Biochemist: The target is a bacterial protein containing a glyceraldehyde 3-phosphate dehydrogenase NAD(P) binding domain. Its sequence is: MSVRIAINGFGRIGRMVLREAKKTPNVEIVAINDLVPSDNLAYLLKYDSTHGRFNGEVLAGQNSIEINGKKIECLSEKNPGDLPWSDLKIDFVIESTGLFTTSEKAAEHLKAGAKKVVFQPPQSLPR

The starting minibinder, 90 residues long, is: MSEEEEERKAKAREIYEELKKKGNDDEILDALEKYVKEEGLSFKDLRRVLRIAIRMGDVEAAEAILAYLIIYVIENPELLEEYAELDEEQ

Structure prediction before any mutation:
């Protein structure tokens, strides 16, 4: 049974995590929480920037994206405690919004039902 | 600094220079997997490569390495404490 992962924040780190997870048979990205609509998330994933287009099929649904036939729920909750992590049986939340107060955010994700939280380090990527 | 630590630091710099040559994110991720699985690169070595990418201002490499480490730690949760130390060595 694979590890069920949710990504909170679908910026560049969140998108890179998804790319690596697709190469990793023991993990599954089942949900993304971002305020950006699902069709924008799919576009950002497929055409993110630079010289590295996403290698795979990306389709946008109303509240989901589908990658190579697998559906990922797209959520838009501002408060982590309102996320349906228990219902989605989330093992790990990847907190990649770059916001501070990691213990407070961890508590909200755990309250919402996640088993563990992994944070993007607070040190900025290059300034 | 010990001779052993200098060798690891030099290796990490060499790896970073190879990653810098990659043309896209997926190539960087594939190279990291190869270093780990085929050449025995350790978790600590990956952290050294990450720090080099950050110091060099290479956002693309740093983000790919970090994403690799995040998934690596999820697969090897005994490393969560060591992963958290990334914050403390700035």
């Amino acid at each position: 049974m694979s590890v069920r992962i949710a990504i909170n924040g679908f910026g560049r780190i969140g998108r890179m995590v998804l790319r690596e997870a697709k190469k990793t048979p023991n993990v599954e990205i089942v949900a993304i929480n971002d305020l950006v609509p699902s069709d924008n998330l799919a576009y950002l994933l497929k055409y993110d920037s630079t010289h590295g287009r996403f290698n795979g099929e990306v389709l946008a649904g109303q509240n989901s994206i589908e990658i190579n036939g697998k559906k990922i729920e797209c959520l838009s909750e501002k408060n982590p405690g309102d996320l349906p992590w228990s219902d989605l049986k989330i093992d790990f939340v990847i907190e990649s919004t770059g916001l501070f107060t990691t213990s407070e955010k961890a508590a909200e994700h755990l309250k919402a039902g996640a088993k563990k939280v992994v944070f993007q380090p607070p040190q900025s990527l290059p300034r | 600094m010990s001779e052993e630590e200098e060798e690891r630091k030099a290796k990490a710099r060499e790896i970073y220079e190879e990653l810098k040559k990659k043309g896209n994110d997926d190539e960087i991720l594939d190279a990291l997997e190869k270093y780990v699985k085929e050449e025995g690169l350790s978790f600590k070595d990956l952290r050294r490569v990450l720090r080099i990418a950050i110091r060099m201002g290479d956002v693309e490499a740093a983000e790919a390495i970090l994403a690799y480490l995040i998934i690596y730690v999820i697969e090897n949760p005994e490393l969560l404490e060591e992963y958290a130390e990334l914050d403390e060595e700035q």

What is the site like?

Structural biologist: It combines a nonpolar surface of helix and strand, neighbouring charged residues and a proline-rich loop. Every effect on binding here comes from computed structures and their evaluation, not from measurement. Changed residues are the binder's; the partners they touch are the target's.

Biochemist: What about D30P, E60A and Y68L? Asp30 in helix 2 pairs with Lys23; in helix 4, Glu60 grazes Arg12 and Tyr68 meets Glu20.

Structural biologist: Together they are predicted to be very harmful. Leu68 still meets Glu20, but Pro30 loses the salt bridge and may distort its helix.

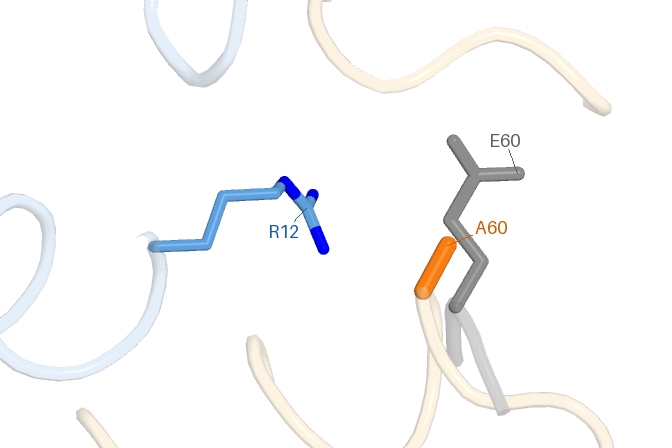
E60A near target Arg12, with the old binder overlaid on the new pose (old side chain gray, new orange, target blue). Dashes in these pictures mark polar contacts in a single prediction; some don't hold up in repeat predictions, and the text doesn't count them.

Biochemist: And E63F with I71R, in helix 4? Glu63 pairs with Arg12, while Ile71 lies against Val17, Glu20, Ala21 and Thr24.

Structural biologist: Severely harmful, the prediction says, and no reliable binding arrangement emerges. Losing a charge pair or burying arginine could be responsible.

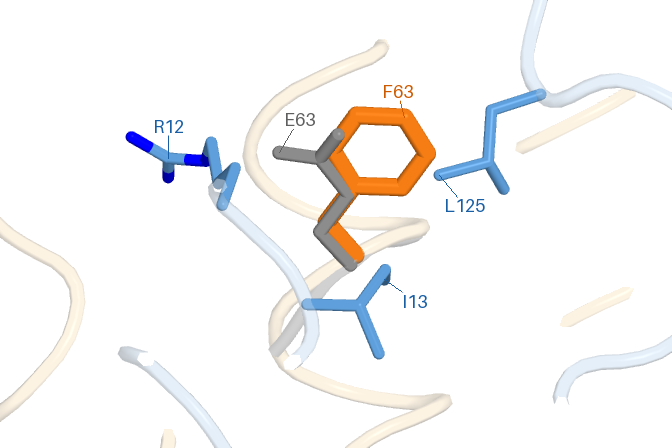
E63F, overlaid on the earlier pose, near target Arg12, Ile13 and Leu125.

Biochemist: Suppose E60H and I71H replace the glutamate near Arg12 and that isoleucine on Val17?

Structural biologist: That is also predicted to be very harmful, leaving the placement uncertain. Histidine may be too polar for position 71.

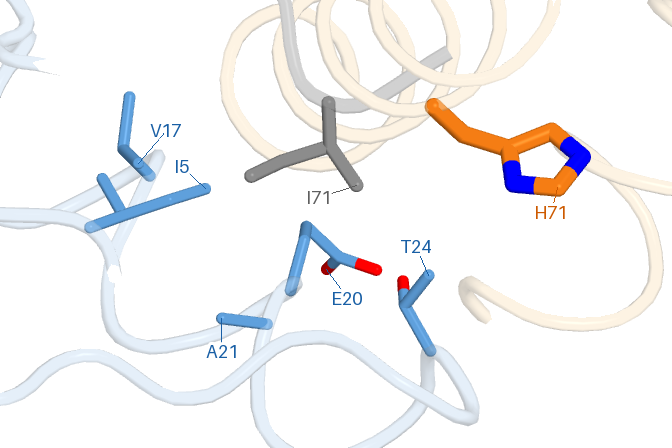
I71H beside target Val17, Glu20, Ala21 and Thr24.

Biochemist: How about L66S and Q90L? Leu66 in helix 4 touches Pro121, and terminal Gln90 touches Gln123.

Structural biologist: These are predicted to be helpful, giving the best design so far, on which subsequent changes build. Ser66 keeps Pro121 and hydrogen-bonds to Gln123, while Leu90 rests on Pro122. Either the polar bond or the nonpolar contact could explain the gain.

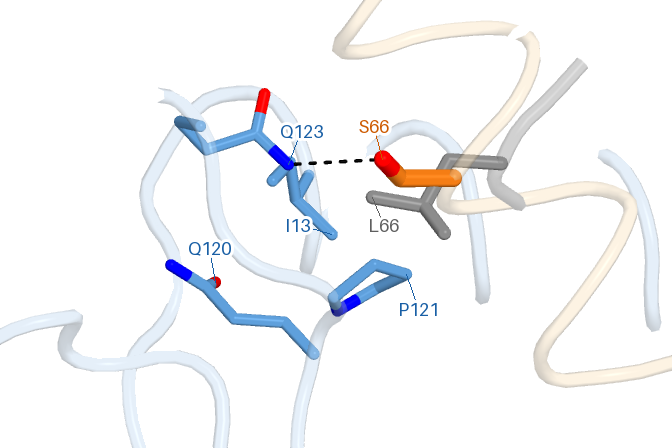
L66S beside target Pro121 and Gln123.

Biochemist: What of L50M, E63Q and I74M? Leu50 in helix 3 touches Pro121, Glu63 pairs with Arg12, and Ile74 in helix 4 nestles against Ile5, Phe92 and Ile94.

Structural biologist: The predicted effect is strongly harmful. Met50 keeps Pro121, Gln63 trades the salt bridge for a hydrogen bond, and Met74 exchanges Ile94 for Val118, perhaps fitting the strands less well.

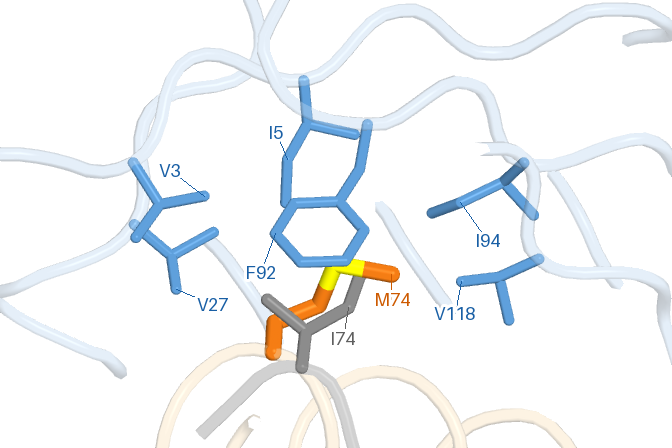
I74M among target Ile5, Phe92, Ile94 and Val118.

Biochemist: And D26Q, I54Y and L80W? Asp26 in helix 2 pairs with Arg19, Ile54 in helix 3 touches Gln123 through Leu125, and Leu80 in helix 5 touches Lys116.

Structural biologist: They are predicted to be harmful. Tyr54 bonds to the Pro122 backbone and Trp80 reaches Phe92, but Gln26 only hydrogen-bonds to Arg19, and binder Ser66 loses its Gln123 bond. Those losses may outweigh the gains.

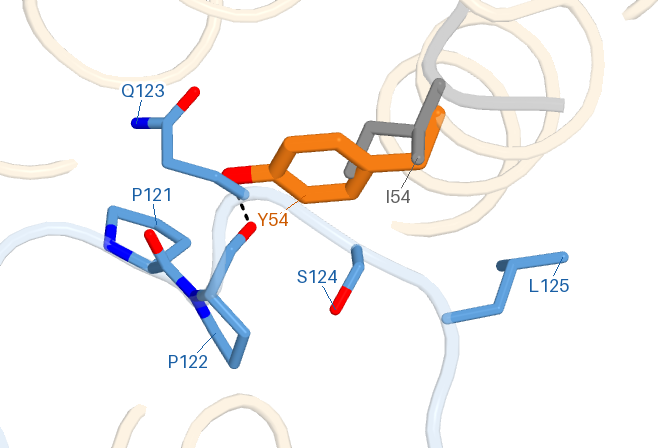
I54Y beside target Pro122 and Gln123.

Biochemist: What about D87Y in helix 5 with L90F? Both old residues touch Pro122.

Structural biologist: Highly harmful, by prediction. Tyr87 reaches Phe119 and Pro121, and Phe90 adds Pro126, but the binder shifts and its Asp26 loses Arg19. The rings may be too bulky together.

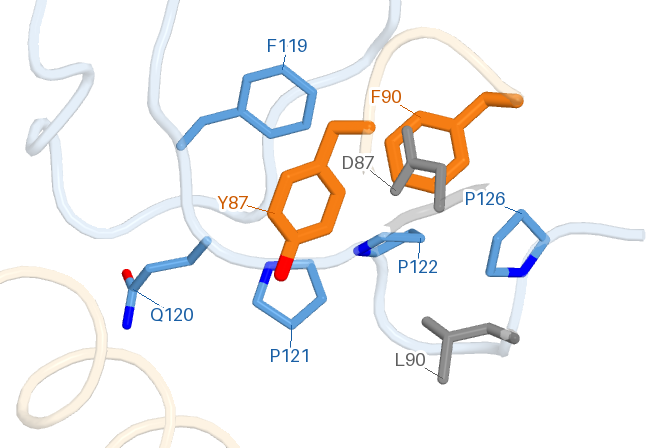
D87Y and L90F near target Phe119, Pro121 and Pro122, with the old binder overlaid on the new pose.

Biochemist: And I54K, E60D and D87L? Ile54 lies along Gln123 through Leu125, Glu60 grazes Arg12, and Asp87 touches Pro122.

Structural biologist: The trio is predicted to be helpful and is carried forward in the best design so far. Lys54 hydrogen-bonds to the backbone of Pro122 and Ser124, Asp60 forms a salt bridge with Arg12, and Leu87 covers Phe119 and Pro121. Each suits its partners chemically, so the credit cannot be divided.

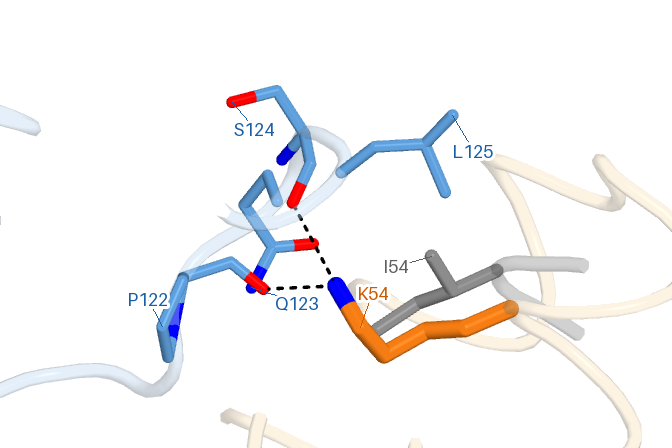
I54K beside target Pro122 and Ser124.

Biochemist: How do V73E, L80V and L90M fare? Val73 in helix 4 skims Val118, Leu80 now touches Phe92 and Lys116, and Leu90 touches Pro122.

Structural biologist: They are expected to be very harmful. Val80 and Met90 lose steady contact, and Glu73 brings charge against nonpolar Val118, probably a poor match.

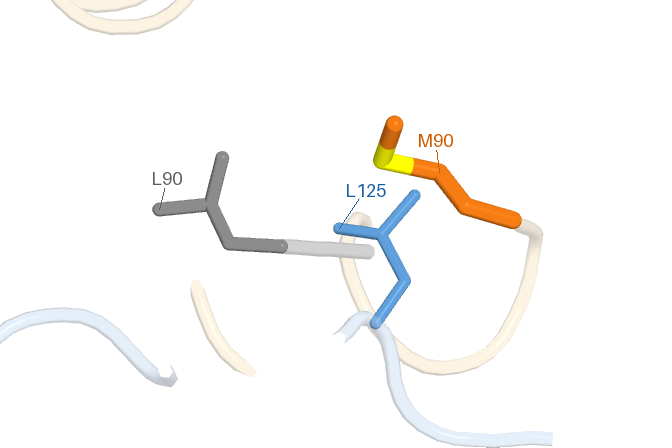
L90M near target Leu125, with the old binder overlaid on the new pose.

Biochemist: What of E33R, A67V and I71S? Glu33 in helix 2 sits near like-charged Glu20, Ala67 in helix 4 touches Met16 and Val17, and Ile71 covers Val17 and Ala21.

Structural biologist: The prediction is strongly harmful. Arg33 pairs with Glu20 but approaches positive Lys23, and Val67 adds Ile13. Ser71 gives up nearly all the isoleucine's packing, a likely cost.

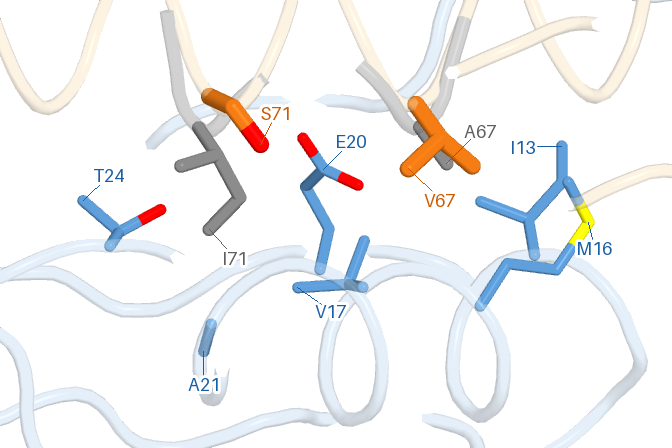
A67V and I71S near target Met16, Val17 and Glu20.

Biochemist: And D25G, K54E and E63M? Asp25 in helix 2 engages Arg12, Met16, Thr50 and His51; Lys54 bonds to the loop backbone; Glu63 pairs with Arg12.

Structural biologist: These are predicted to be harmless, changing little, and are not kept. Gly25 retains a backbone bond to Thr50, Glu54 only skims the loop, and Met63 lies against Arg12 and Ile13. New packing by binder Leu29 may offset the lost bonds.

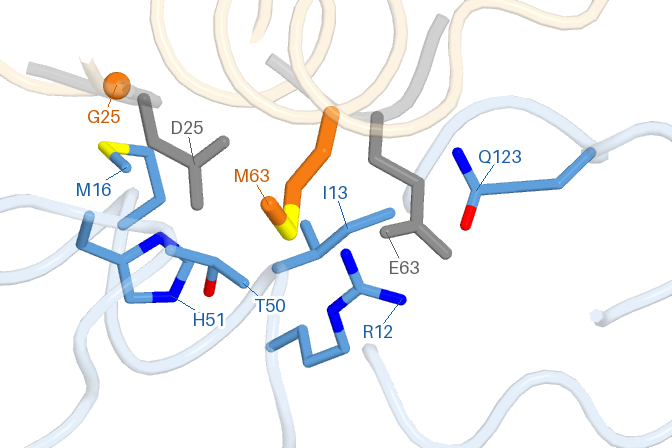
E63M and D25G near target Arg12, Ile13 and Thr50.

Biochemist: What about D26H, D30Q and Y83Q? The aspartates pair with Arg19 and Lys23; Tyr83 in helix 5 touches Val118 and Pro121 and bonds to the Phe119 backbone.

Structural biologist: That combination is predicted to be harmful. His26 hardly reaches the target and neither glutamine holds contact, so lost charge pairs and ring packing may both matter.

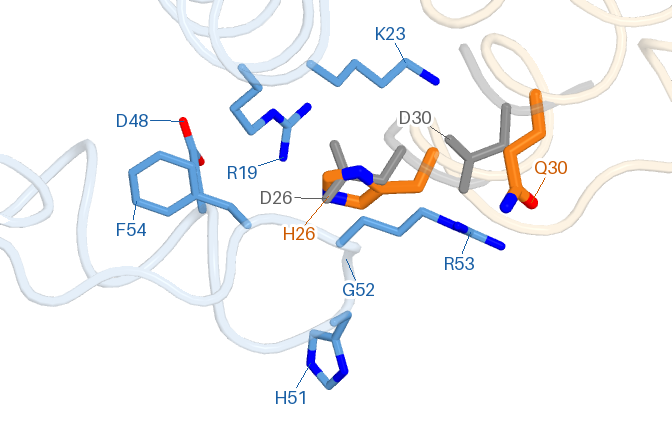
D26H and D30Q near target Arg19, Lys23 and His51.

Biochemist: And E7A with I71V? Glu7 in helix 1 has no lasting partner; Ile71 touches Val17, Glu20, Ala21 and Thr24.

Structural biologist: Harmless but no gain, in the prediction, so neither stays. Of those partners Val71 loses only Ala21, suggesting that a smaller branched hydrophobe suffices.

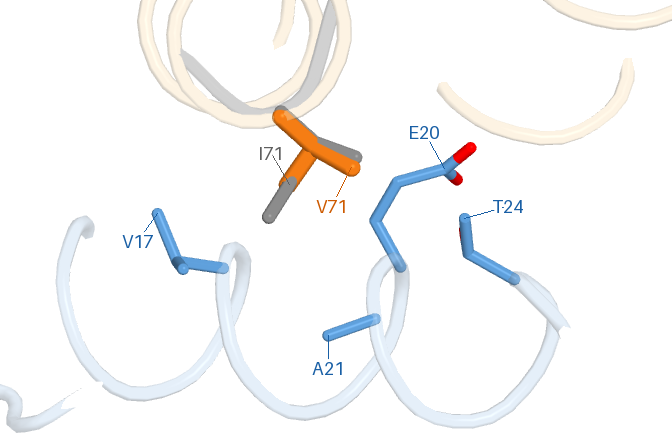
I71V beside target Val17, Glu20, Ala21 and Thr24.

Biochemist: How about D26N, K54S and I74Y? Asp26 engages Arg19 and His51, Lys54 the loop backbone, and Ile74 the strands.

Structural biologist: They are predicted to be severely harmful. No dependable arrangement emerges, so contacts cannot explain it, though tyrosine might crowd the strands.

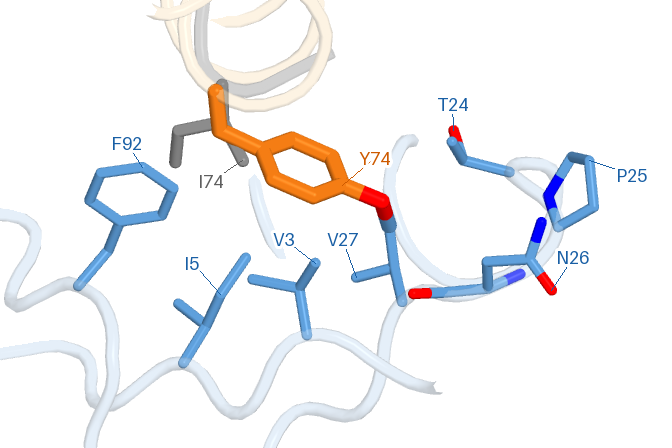
I74Y near target Val3, Ile5 and Phe92.

Biochemist: And L29F, A62M and E63Y? Leu29 in helix 2 brushes Glu20, Ala62 in helix 4 brushes Gln123, and Glu63 pairs with Arg12.

Structural biologist: The computed effect is very harmful. All three larger residues press against those partners, but the salt bridge goes, as does binder Ala67's contact with Val17. Since the Met63 design tolerates losing that bridge, crowding seems likelier.

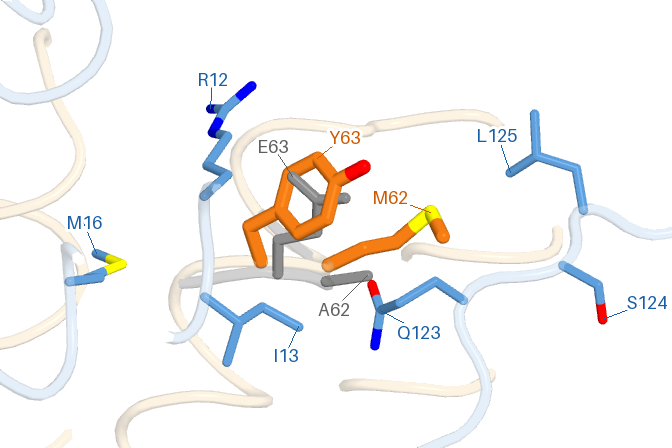
E63Y and A62M near target Arg12, Gln123 and Leu125.

Biochemist: What of L80I and Y83L? Leu80 touches Phe92 and Lys116; Tyr83 engages Val118, Phe119 and Pro121.

Structural biologist: The pair is predicted to be harmful. Ile80 moves to Val118, and Leu83 keeps only Pro121, lacking a hydroxyl for hydrogen bonding. Hydrophobicity alone seems insufficient here.

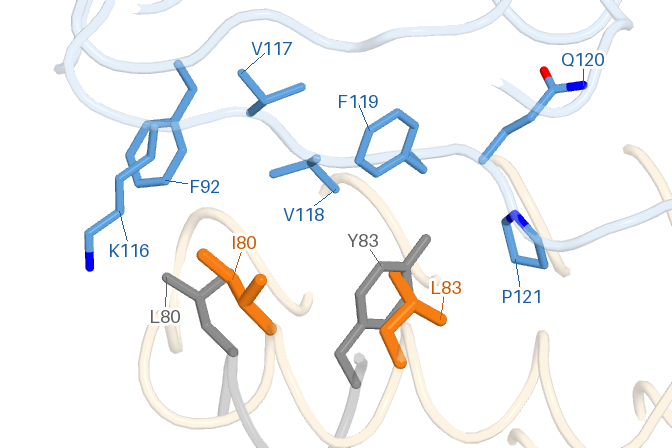
Y83L and L80I near target Phe92, Val118 and Phe119.

Biochemist: And D25Q, D60W and Y68N? Both aspartates pair with Arg12, and Tyr68 leans on Glu20.

Structural biologist: Harmful, according to the prediction. Gln25 bonds to Thr50 and His51, Trp60 touches Thr50, and Asn68 scarcely reaches Glu20. Removing both acids from Arg12 plausibly contributes.

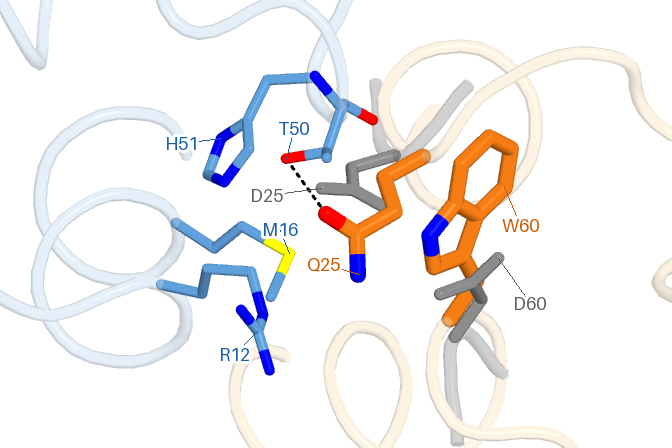
D25Q and D60W near target Arg12, Thr50 and His51.

Biochemist: What about S66A with I74E? Ser66 bonds to Gln123; Ile74 touches Ile5, Phe92 and Ile94.

Structural biologist: These are predicted to be extremely harmful, with no trustworthy placement. Alanine cannot make the serine's bond, and burying glutamate against nonpolar strands is probably costly.

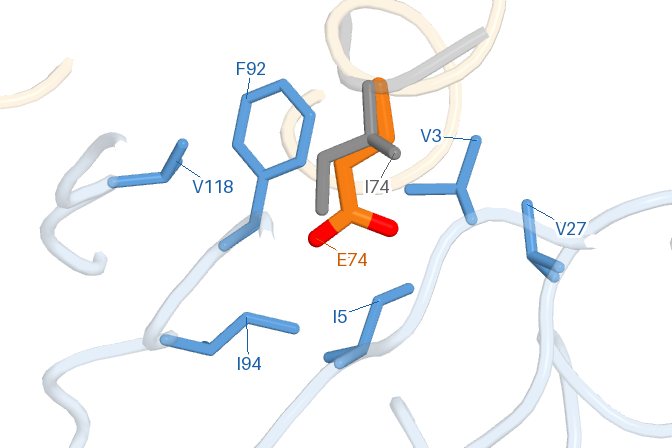
I74E, overlaid on the earlier pose, near target Ile5, Phe92 and Ile94.

Biochemist: And S66Y, Y68F and E75Y, all in helix 4? Ser66 engages Pro121 and Gln123, Tyr68 touches Glu20, and Glu75 touches Thr24.

Structural biologist: The expected effect is very harmful. Phe68 keeps Glu20, and Tyr75 adds Val27 and a bond to the Pro25 backbone. However, Tyr66 loses the Gln123 bond and binder Asp25 loses its bonds to Thr50 and His51, which may cost more.

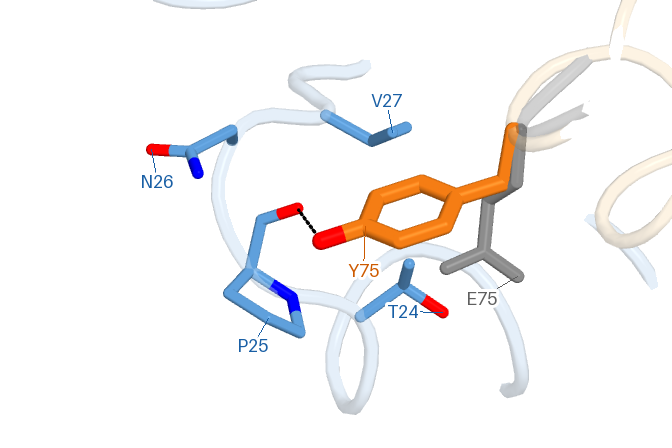
E75Y beside target Thr24, Pro25 and Val27.

Biochemist: Which design is best overall?

Structural biologist: The one carrying I54K, E60D, L66S, D87L and Q90L. It is predicted to be far better than the start, with a confidently modelled interface: MSEEEEERKAKAREIYEELKKKGNDDEILDALEKYVKEEGLSFKDLRRVLRIAKRMGDVDAAEAISAYLIIYVIENPELLEEYAELLEEL

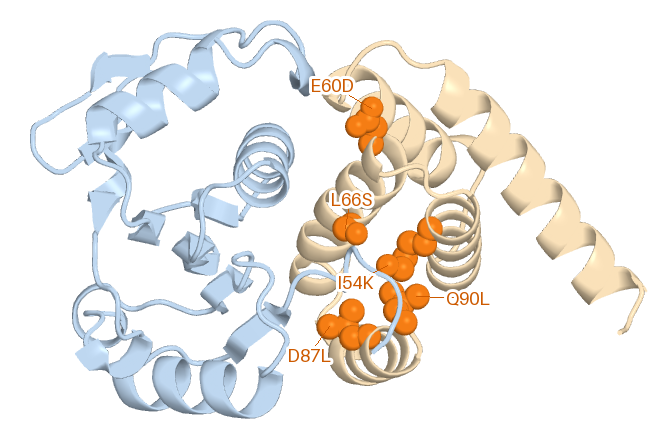
The final complex, with the target pale blue, the binder pale orange and changed side chains as orange spheres.

Biochemist: So what does this target want from a binder?

Structural biologist: The predictions favor a compact nonpolar core, with binder Ala67, Ile70, Ile71 and Ile74 covering target Val17, Ile5, Phe92 and Ile94; valine also serves at 71. Around it they favor acids: binder Asp25, Asp60 and Glu63 facing Arg12, Asp26 facing Arg19, and Asp30 facing Lys23, though not every acid at Arg12 seems essential. Along the target's proline-rich loop and adjoining strand, they favor hydrogen bonds from binder Lys54, Ser66 and Tyr83, with leucines at 80, 87 and 90.

Because the changes come in groups, lessons about single positions are inferences. Still, the predictions argue against polar or charged residues at binder positions 71 and 74, aromatic bulk at 63 or 66, and giving up Asp26, Leu80 or Tyr83.